Redesigning a nanobody against a Methanobrevibacter antitoxin

The target is an antitoxin from Methanobrevibacter, possibly a single domain of it.

Target sequence: MSFESCLKTLMTTEKPIFYKKGRHGEKIPITNREQAIKKFIACEYGAIYENDAQVEILDYDEIDWLS

Starting nanobody, numbered sequentially along the chain like the target: EVQLVESGGGLVQPGGSLRLSCAASGRTSSLKVMAWFRQAPGQEREFVAGILLVIGFTLYADSVRGRFTNSRDNSKNTLYLQMNSLRAEDTAVYYCAASRRHRALLRQRAADYDYWGQGTLVTVSS

A model of the two together, with the target as the first chain:
């Protein structure tokens, strides 16, 4: 998923958005769309995971990214 | 390789409005963020408003939120700053800036911006 596609998902989704630090971090709800966009563009190794119920901002560290 | 040209500055009374324009030309496809900074006499340049070009997401300095609106033409080479409810403390030279890096929008530091216009003066005085 491209960086642009990830941003568009965050801008338009009606699903609840969560932030997760690393592969094993707790999911933290993000209730403000502006904050979701800011969280994602701050990630050095950021990804978006989406399923039928939710969208997750995955903020990987370098070790998680390389795994 | 990227040129930014501001226009629309002038003298206005407190409570008045102005609209600034910034025309971008040259190799603009590499740009990720465009922003307005301003500099009052004896002050450092401060971030006013910025836009993430790919999706039109905009951030504002707290001092201007609710009064200023950042926008762009969908043909995408012109950035606008609509300034309403102007105050004397808004008096400054306003600069258009652009960055090749998305994070410049969050960091809001002049050092993170790659290209700069020459500025347009806005004077708010009774």
């Amino acid at each position: 998923m491209s960086f642009e596609s990830c941003l568009k998902t965050l801008m338009t989704t009606e699903k609840p958005i969560f932030y997760k630090k690393g592969r094993h971090g707790e999911k933290i709800p993000i209730t403000n769309r502006e904050q979701a966009i800011k969280k994602f563009i701050a990630c050095e190794y950021g990804a978006i995971y989406e399923n039928d119920a939710q969208v997750e901002i995955l903020d990987y560290d370098e070790i998680d990214w390389l795994s | 390789e990227v040129q930014l040209v501001e226009s629309g500055g002038g003298l206005v009374q407190p409570g008045g409005s102005l609209r600034l324009s910034c025309a971008a030309s040259g190799r603009t496809s590499s740009l990720k963020v465009m922003a307005w900074f301003r500099q009052a006499p004896g002050q450092e340049r401060e971030f006013v408003a910025g836009i993430l070009l790919v999706i039109g997401f905009t951030l504002y300095a707290d001092s201007v939120r609710g009064r200023f609106t950042n926008s762009r033409d969908n043909s995408k080479n012109t950035l606008y700053l609509q300034m309403n409810s102007l105050r004397a403390e808004d008096t400054a030279v306003y600069y258009c800036a652009a960055s090749r890096r998305h994070r410049a929008l969050l960091r809001q530091r002049a050092a993170d911006y790659d290209y700069w216009g020459q500025g347009t003066l806005v004077t708010v005085s009774s």

All structures and outcomes here are computed, and none was measured by experiment.

Round 1. Does the nanobody bind the target better with Ile55Leu + Arg103Lys + Leu105Asn?

Prediction: No, far worse than the starting design, and the variant has no reliable pose. Originally, Ile55 in CDR2 rests on target Leu7 and Met11. In CDR3, Arg103 hydrogen-bonds to the backbone of target Ile41 and Cys43, while Leu105 grazes target Ile41. Lysine keeps arginine's charge but has less reach and fewer hydrogen-bond donors, which may matter here.

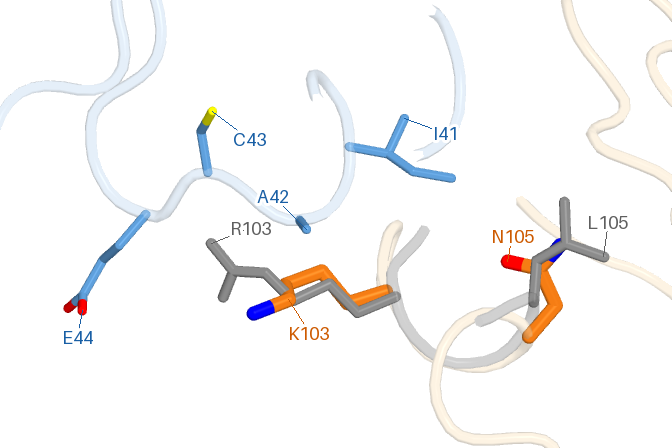
Arg103Lys and Leu105Asn laid onto the earlier pose near target Ile41 and Cys43, with old side chains gray, new ones orange and target residues blue. Here and below, any dashes link polar atoms that lie close in one sampled model; the text follows the consensus of the predictions, so the two can differ.

Round 2. Does His102Ile + Arg103Glu + Leu106Ile strengthen or weaken the complex?

Prediction: Weakens it, leaving the pose uncertain. These CDR3 swaps remove the His102 ring from target Phe3, reverse the charge at 103 and reshape Leu106, which lies against target Lys38, Ile41 and Ala42. Glutamate cannot donate hydrogen bonds to backbone carbonyls as arginine can, a possible source of the loss.

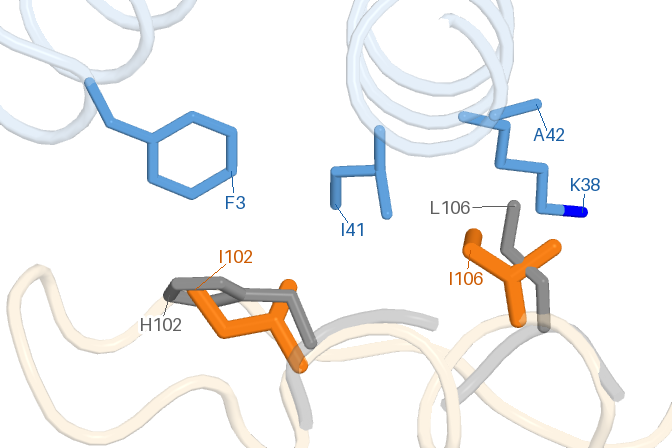
Leu106Ile and His102Ile with target Phe3, Lys38, Ile41 and Ala42.

Round 3. How does Leu53Pro + Arg100Ile + His102Tyr rate as a change to binding?

Prediction: Beneficial, most likely, and this becomes the working design. Where His102 meets only target Phe3, Tyr102 also reaches target Leu7, so the larger ring plausibly covers more of this hydrophobic patch. Positions 53 in CDR2 and 100 in CDR3 make no lasting contact before or after, but could contribute through loop shape.

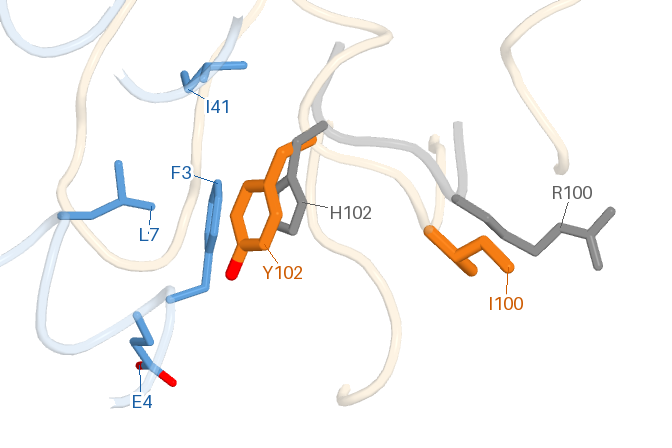
His102Tyr and Arg100Ile with target Phe3, Glu4, Leu7 and Ile41.

Round 4. Does Phe57Leu + Ala104Ser + Gln108Arg make the association less stable?

Prediction: Yes, it becomes less stable. Phe57 in CDR2 covers target Met11, Glu34 and Ile37, and the smaller leucine loses Met11 in this variant. Meanwhile, the nanobody's Ile55 gains target Ile37 and its Arg103 settles against target Ile41. CDR3 positions 104 and 108 have no steady contact either way. With both gains and losses, the contacts do not clearly explain the decline.

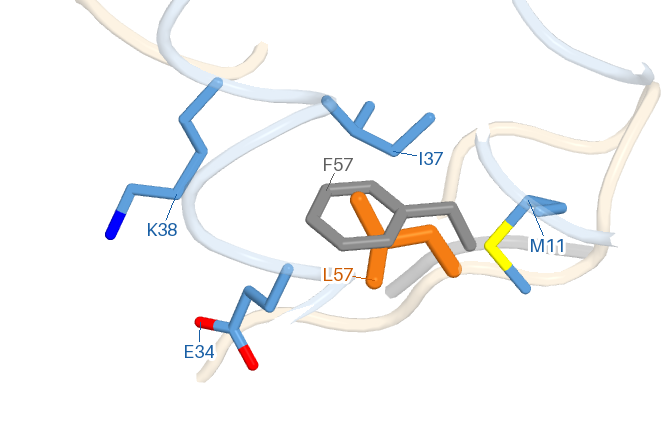
Phe57Leu with target Met11, Glu34, Ile37 and Lys38.

Round 5. Is binding better with Leu52Arg + Val54Thr + Tyr102Trp?

Prediction: No, far worse, and the model cannot place the nanobody with confidence. In the working design, CDR2's Leu52 brushes target Leu7, Ile37 and Ile41, and Val54 leans on target Glu4. A long, charged arginine seems ill suited to the greasy surroundings of 52, although the added hydroxyl at 54 or the larger ring at 102 could share the blame.

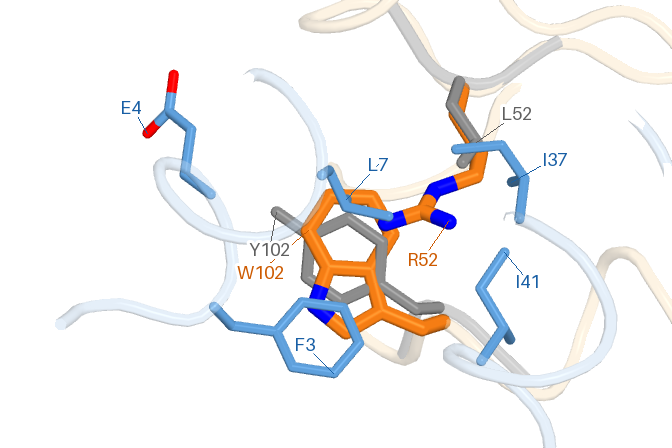
Tyr102Trp and Leu52Arg laid onto the earlier pose near target Phe3, Leu7, Ile37 and Ile41.

Round 6. Does Ile55Ala + Phe57Ile + Leu106Tyr strengthen or weaken the complex?

Prediction: Weakens it greatly, and no dependable pose emerges. Ile55 spans target Leu7, Lys8 and Met11, a reach alanine cannot match. Isoleucine at 57 replaces a flat ring with a branched chain, and tyrosine at 106 may be too large for the spot beside target Ile41 and Ala42. The set may leave gaps in one place and crowd another.

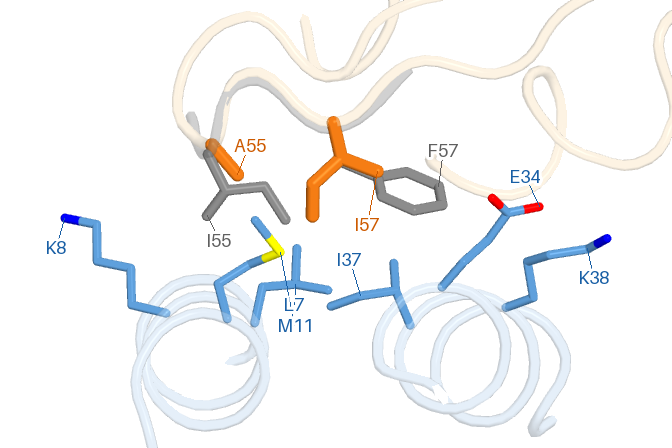
Phe57Ile and Ile55Ala laid onto the earlier pose near target Leu7, Lys8, Met11, Glu34 and Ile37.

Round 7. How does Leu59Ile + Tyr102Trp + Arg103Trp rate as a change to binding?

Prediction: Harmful, most likely. Leu59 in CDR2 contacts target Glu34 and Lys38, whereas isoleucine keeps only Lys38. Trp103 gives up arginine's backbone hydrogen bonds and merely skims target Ile41. Trp102 still covers target Phe3 and Leu7, which suggests that a large ring can fit there and that the cost lies more at 59 or 103.

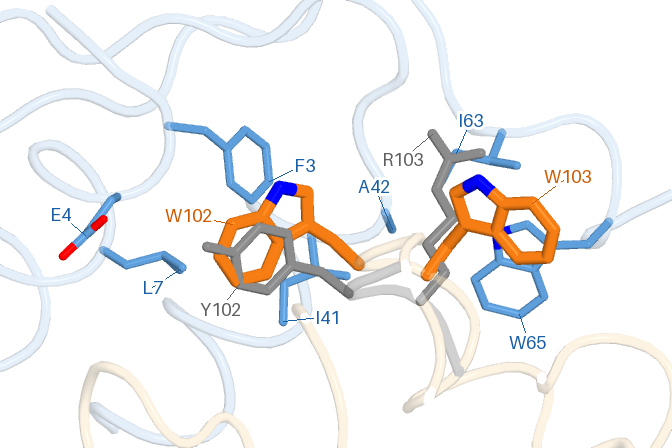
Tyr102Trp and Arg103Trp with target Phe3, Leu7, Ile41, Ile63 and Trp65.

Round 8. Does Leu52Met + Ile55Ser + Tyr102Trp make the association less stable?

Prediction: Yes, much less stable, with no trustworthy pose. Methionine keeps 52 hydrophobic, and Trp102 held its contacts in round 7. That makes Ser55 the leading suspect, since a small polar side chain is a poor substitute for isoleucine against target Leu7 and Met11.

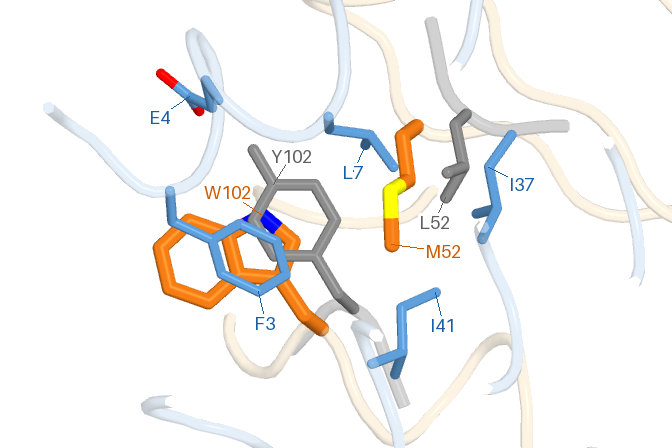
Tyr102Trp and Leu52Met with target Phe3, Leu7, Ile37 and Ile41.

Round 9. Does the nanobody bind better with Phe57Leu + Tyr102Asp + Leu106Phe?

Prediction: No, far worse, and its placement is unresolved. Leu57 allowed a defined pose in round 4, so the other swaps look more suspect. Aspartate trades the ring on target Phe3 and Leu7 for a negative charge near target Glu4, while phenylalanine adds rigid bulk where Leu106 meets the target helix.

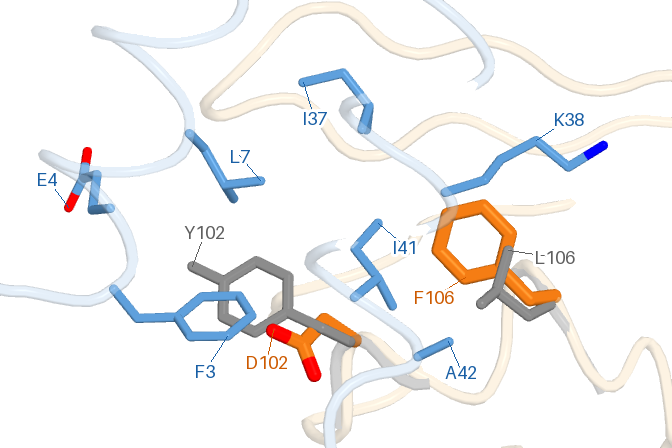
Leu106Phe and Tyr102Asp laid onto the earlier pose near target Phe3, Glu4, Leu7, Lys38, Ile41 and Ala42.

Round 10. Does Phe57Ala + Tyr102Phe + Leu106Phe strengthen or weaken the complex?

Prediction: Weakens it severely, and the model settles on no clear arrangement. Phe102 retains the ring and drops only the hydroxyl. The likelier problems are Ala57, probably too short to bridge target Met11, Glu34 and Ile37, and another aromatic ring in place of Leu106.

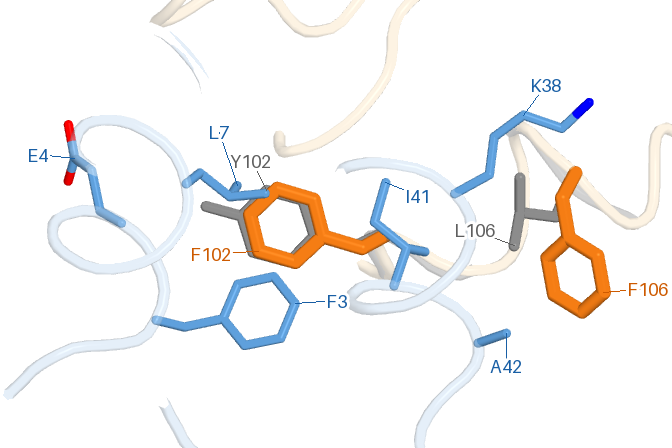
Tyr102Phe and Leu106Phe laid onto the earlier pose near target Phe3, Leu7, Lys38, Ile41 and Ala42.

Round 11. How does Leu52Ile + Phe57Met + Tyr102Ala rate as a change to binding?

Prediction: Very harmful, most likely, with no reliable pose. The CDR2 swaps keep hydrophobic side chains near target Ile37, though their shapes change. Alanine at 102 removes the entire ring that covers target Phe3 and Leu7, perhaps the greatest loss here.

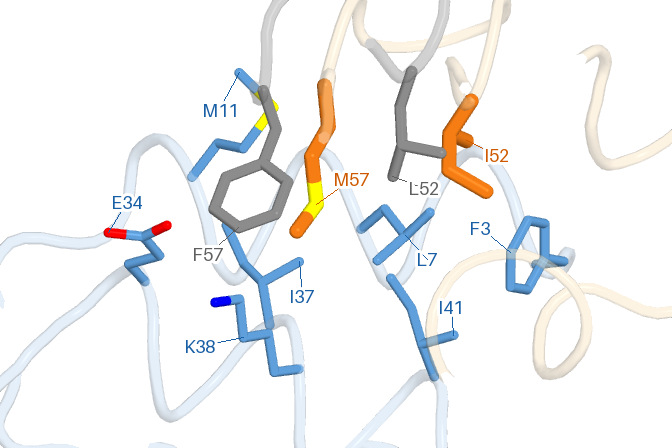
Phe57Met and Leu52Ile with target Leu7, Met11, Glu34, Ile37 and Ile41.

Round 12. Does Ile55Leu + Arg103Phe + Leu106Phe make the association less stable?

Prediction: Yes, far less stable, and the pose is in doubt. Phenylalanine's side chain cannot replace the hydrogen bonds from Arg103 to the target backbone, and it may crowd target Ile41 and Ala42 at position 106. Leu55 moves the branch point of a side chain resting on target Leu7 and Met11. Its own effect is unknown, since here and in round 1 Arg103 changes too.

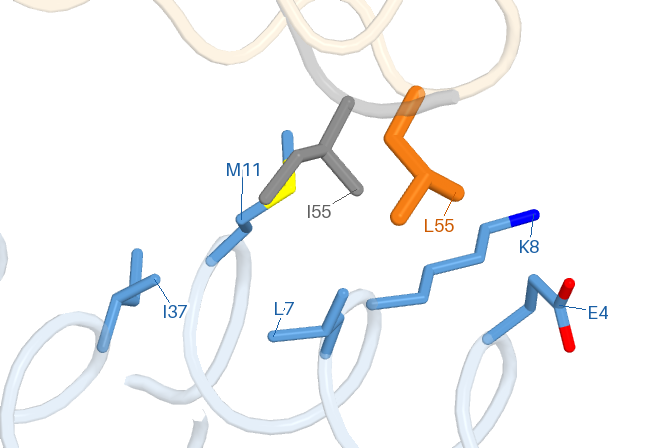
Ile55Leu with target Glu4, Leu7, Lys8, Met11 and Ile37.

Round 13. Is binding better with Leu59Thr + Tyr102Asp + Arg103Lys?

Prediction: No, far worse, with no convincing placement. Threonine offers less hydrocarbon to lie along target Glu34 and Lys38. Aspartate again puts a charge on the hydrophobic patch around target Phe3, and lysine's positive charge may not make up for arginine's hydrogen-bonding geometry.

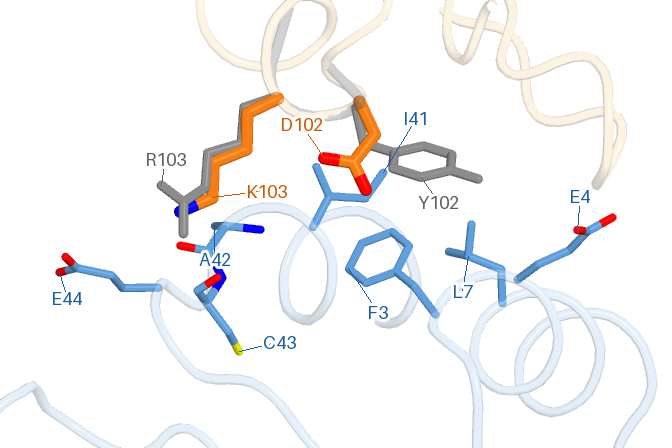
Tyr102Asp and Arg103Lys laid onto the earlier pose near target Phe3, Glu4, Leu7, Ile41 and Cys43.

Round 14. Does Arg101Ser + Tyr102His + Ala111Ser strengthen or weaken the complex?

Prediction: Weakens it. Restoring histidine at 102 keeps target Phe3 but loses target Leu7, while CDR3 positions 101 and 111 have no lasting contact before or after. This mirrors round 3 and supports the idea that reaching Leu7 matters, though neither round tests position 102 alone.

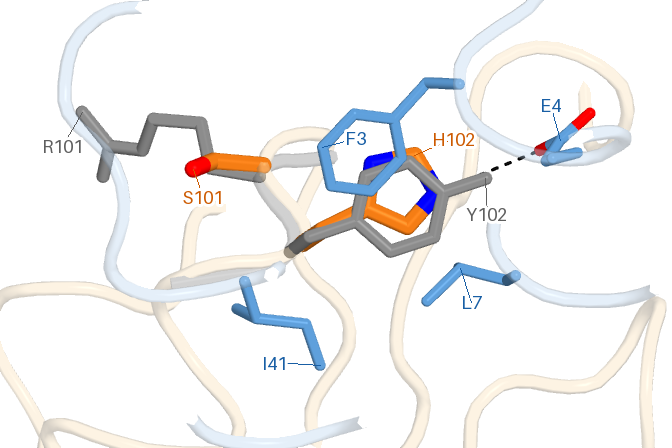
Tyr102His and Arg101Ser with target Phe3, Glu4, Leu7 and Ile41.

Round 15. How does Phe57Tyr + Leu59Tyr + Tyr102Val rate as a change to binding?

Prediction: Strongly harmful, most likely, and the pose cannot be trusted. Phe57 and Leu59 both lie against target Glu34, so neighboring tyrosines may crowd that stretch of helix. Valine at 102 is hydrophobic but probably too short to span target Phe3 and Leu7.

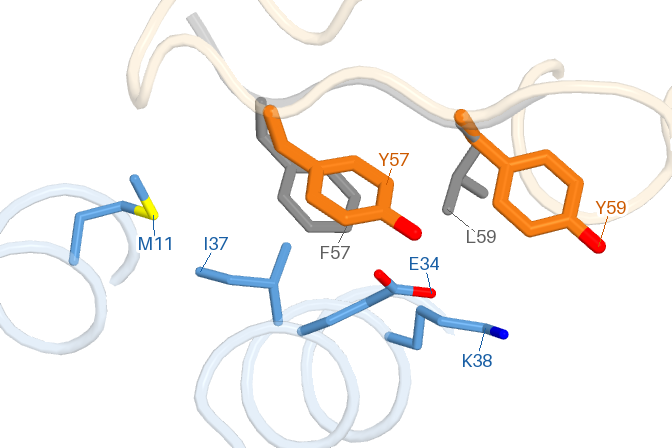
Phe57Tyr and Leu59Tyr laid onto the earlier pose near target Met11, Glu34, Ile37 and Lys38.

Round 16. Does Phe57Leu + Ser99Ala + Leu105Val make the association less stable?

Prediction: No, it becomes more stable, and this is the new working design. Leu57 keeps target Met11, Glu34 and Ile37. In CDR3, position 99 stays out of contact, while Val105 lightly touches target Lys38 and Ile41, where leucine had no steady contact in the previous working design. The nanobody's Ile55 gains target Ile37 and its Tyr102 gains target Glu4 and Ile41, though Arg103 loses its bond to target Cys43. The loops seem to seat a little differently. Since Phe57Leu also appears in the unfavorable rounds 4 and 9, its value may depend on the accompanying swaps.

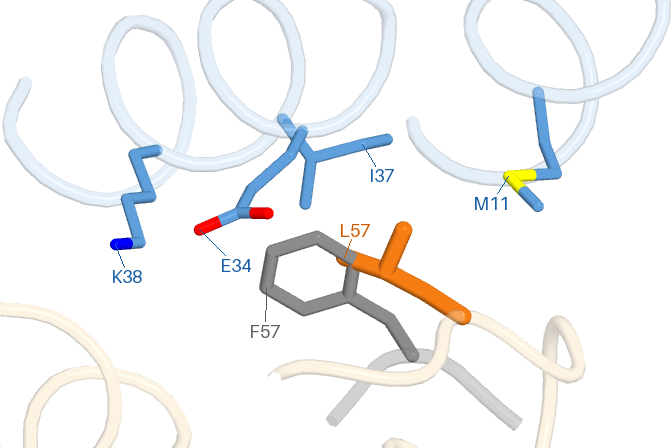
Phe57Leu with target Met11, Glu34, Ile37 and Lys38.

Round 17. Does the nanobody bind better with Gly56Ile + Arg103Thr + Val105Leu?

Prediction: No, far worse, with no well-defined pose. Gly56 in CDR2 just brushes target Met11, and isoleucine there adds bulk and restricts the backbone. Threonine is probably too short to keep Arg103's bond to the backbone of target Ile41. Leucine at 105 was compatible with earlier poses, so it seems the least likely cause.

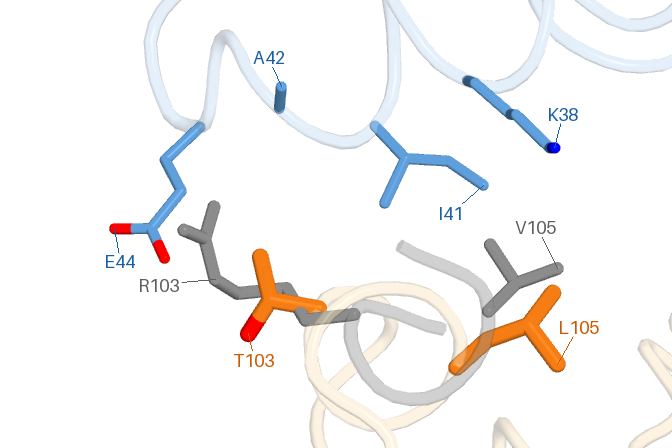
Arg103Thr and Val105Leu with target Lys38, Ile41, Ala42 and Glu44.

Round 18. Does Gly56Pro + Val105Ile + Leu106Asp strengthen or weaken the complex?

Prediction: Weakens it sharply, leaving the placement unclear. Ile105 is a modest enlargement at a light contact, but proline may distort CDR2. Aspartate at 106 could in principle pair with target Lys38, yet it sacrifices leucine's hydrophobic fit against target Ile41 and Ala42.

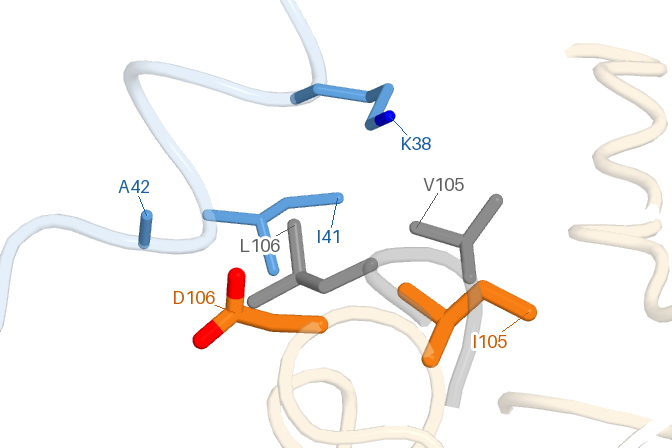
Leu106Asp and Val105Ile with target Lys38, Ile41 and Ala42.

Round 19. How does Leu57Tyr + Tyr102Thr + Arg103Ile rate as a change to binding?

Prediction: Very harmful, most likely, without a credible pose. Tyr102 in the working design lies against target Phe3, Glu4, Leu7 and Ile41 and hydrogen-bonds to Glu4, which little threonine could hardly reproduce. Isoleucine's side chain cannot supply Arg103's hydrogen bond, and tyrosine at 57 brings bulk and a hydroxyl near target Met11 and Ile37.

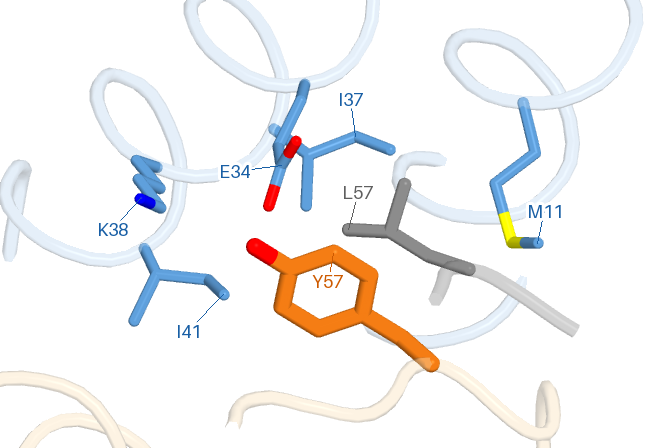
Leu57Tyr with target Met11, Glu34, Ile37, Lys38 and Ile41.

The best design overall comes from round 16 and carries Leu53Pro + Phe57Leu + Ser99Ala + Arg100Ile + His102Tyr + Leu105Val. It is predicted to bind far better than the starting nanobody, with moderate confidence in the modelled interface.

Final sequence: EVQLVESGGGLVQPGGSLRLSCAASGRTSSLKVMAWFRQAPGQEREFVAGILPVIGLTLYADSVRGRFTNSRDNSKNTLYLQMNSLRAEDTAVYYCAAAIRYRAVLRQRAADYDYWGQGTLVTVSS

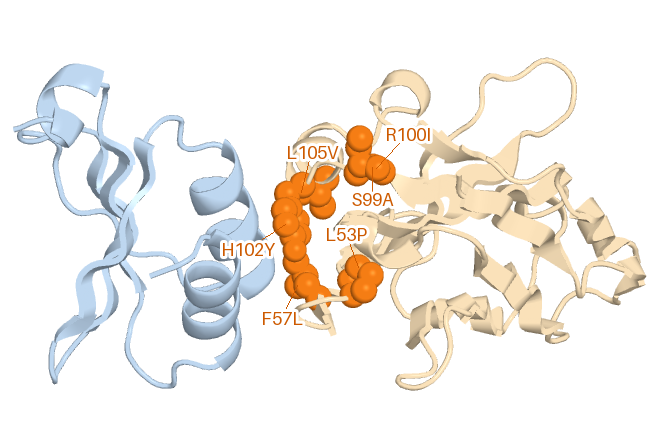
The whole final complex, with the target pale blue, the nanobody pale orange and side chains that differ from the start shown as orange spheres.

What does this target want from a binder? The predictions favor close hydrophobic coverage of its helical surface, with polar anchors alongside. In CDR3, they favor tyrosine at 102 to span target Phe3, Leu7 and Ile41 and hydrogen-bond to target Glu4, arginine at 103 to reach the backbone of target Ile41, and leucine at 106 against target Lys38, Ile41 and Ala42. In CDR2, they favor isoleucine at 55 over target Leu7, Lys8, Met11 and Ile37, leucine or phenylalanine at 57 beside target Met11 and Ile37, and leucine at 59 along target Glu34. The final model also has the nanobody's Val54 resting on target Glu4, and Lys32 in CDR1 forming a salt bridge with that same residue.

The predictions disfavor small or polar residues at 55, small or acidic ones at 102, aromatic or acidic ones at 106, and every replacement tried for Arg103 or Gly56. Because the swaps always come in groups, these preferences are inferred from recurring patterns, and no single swap's effect is established.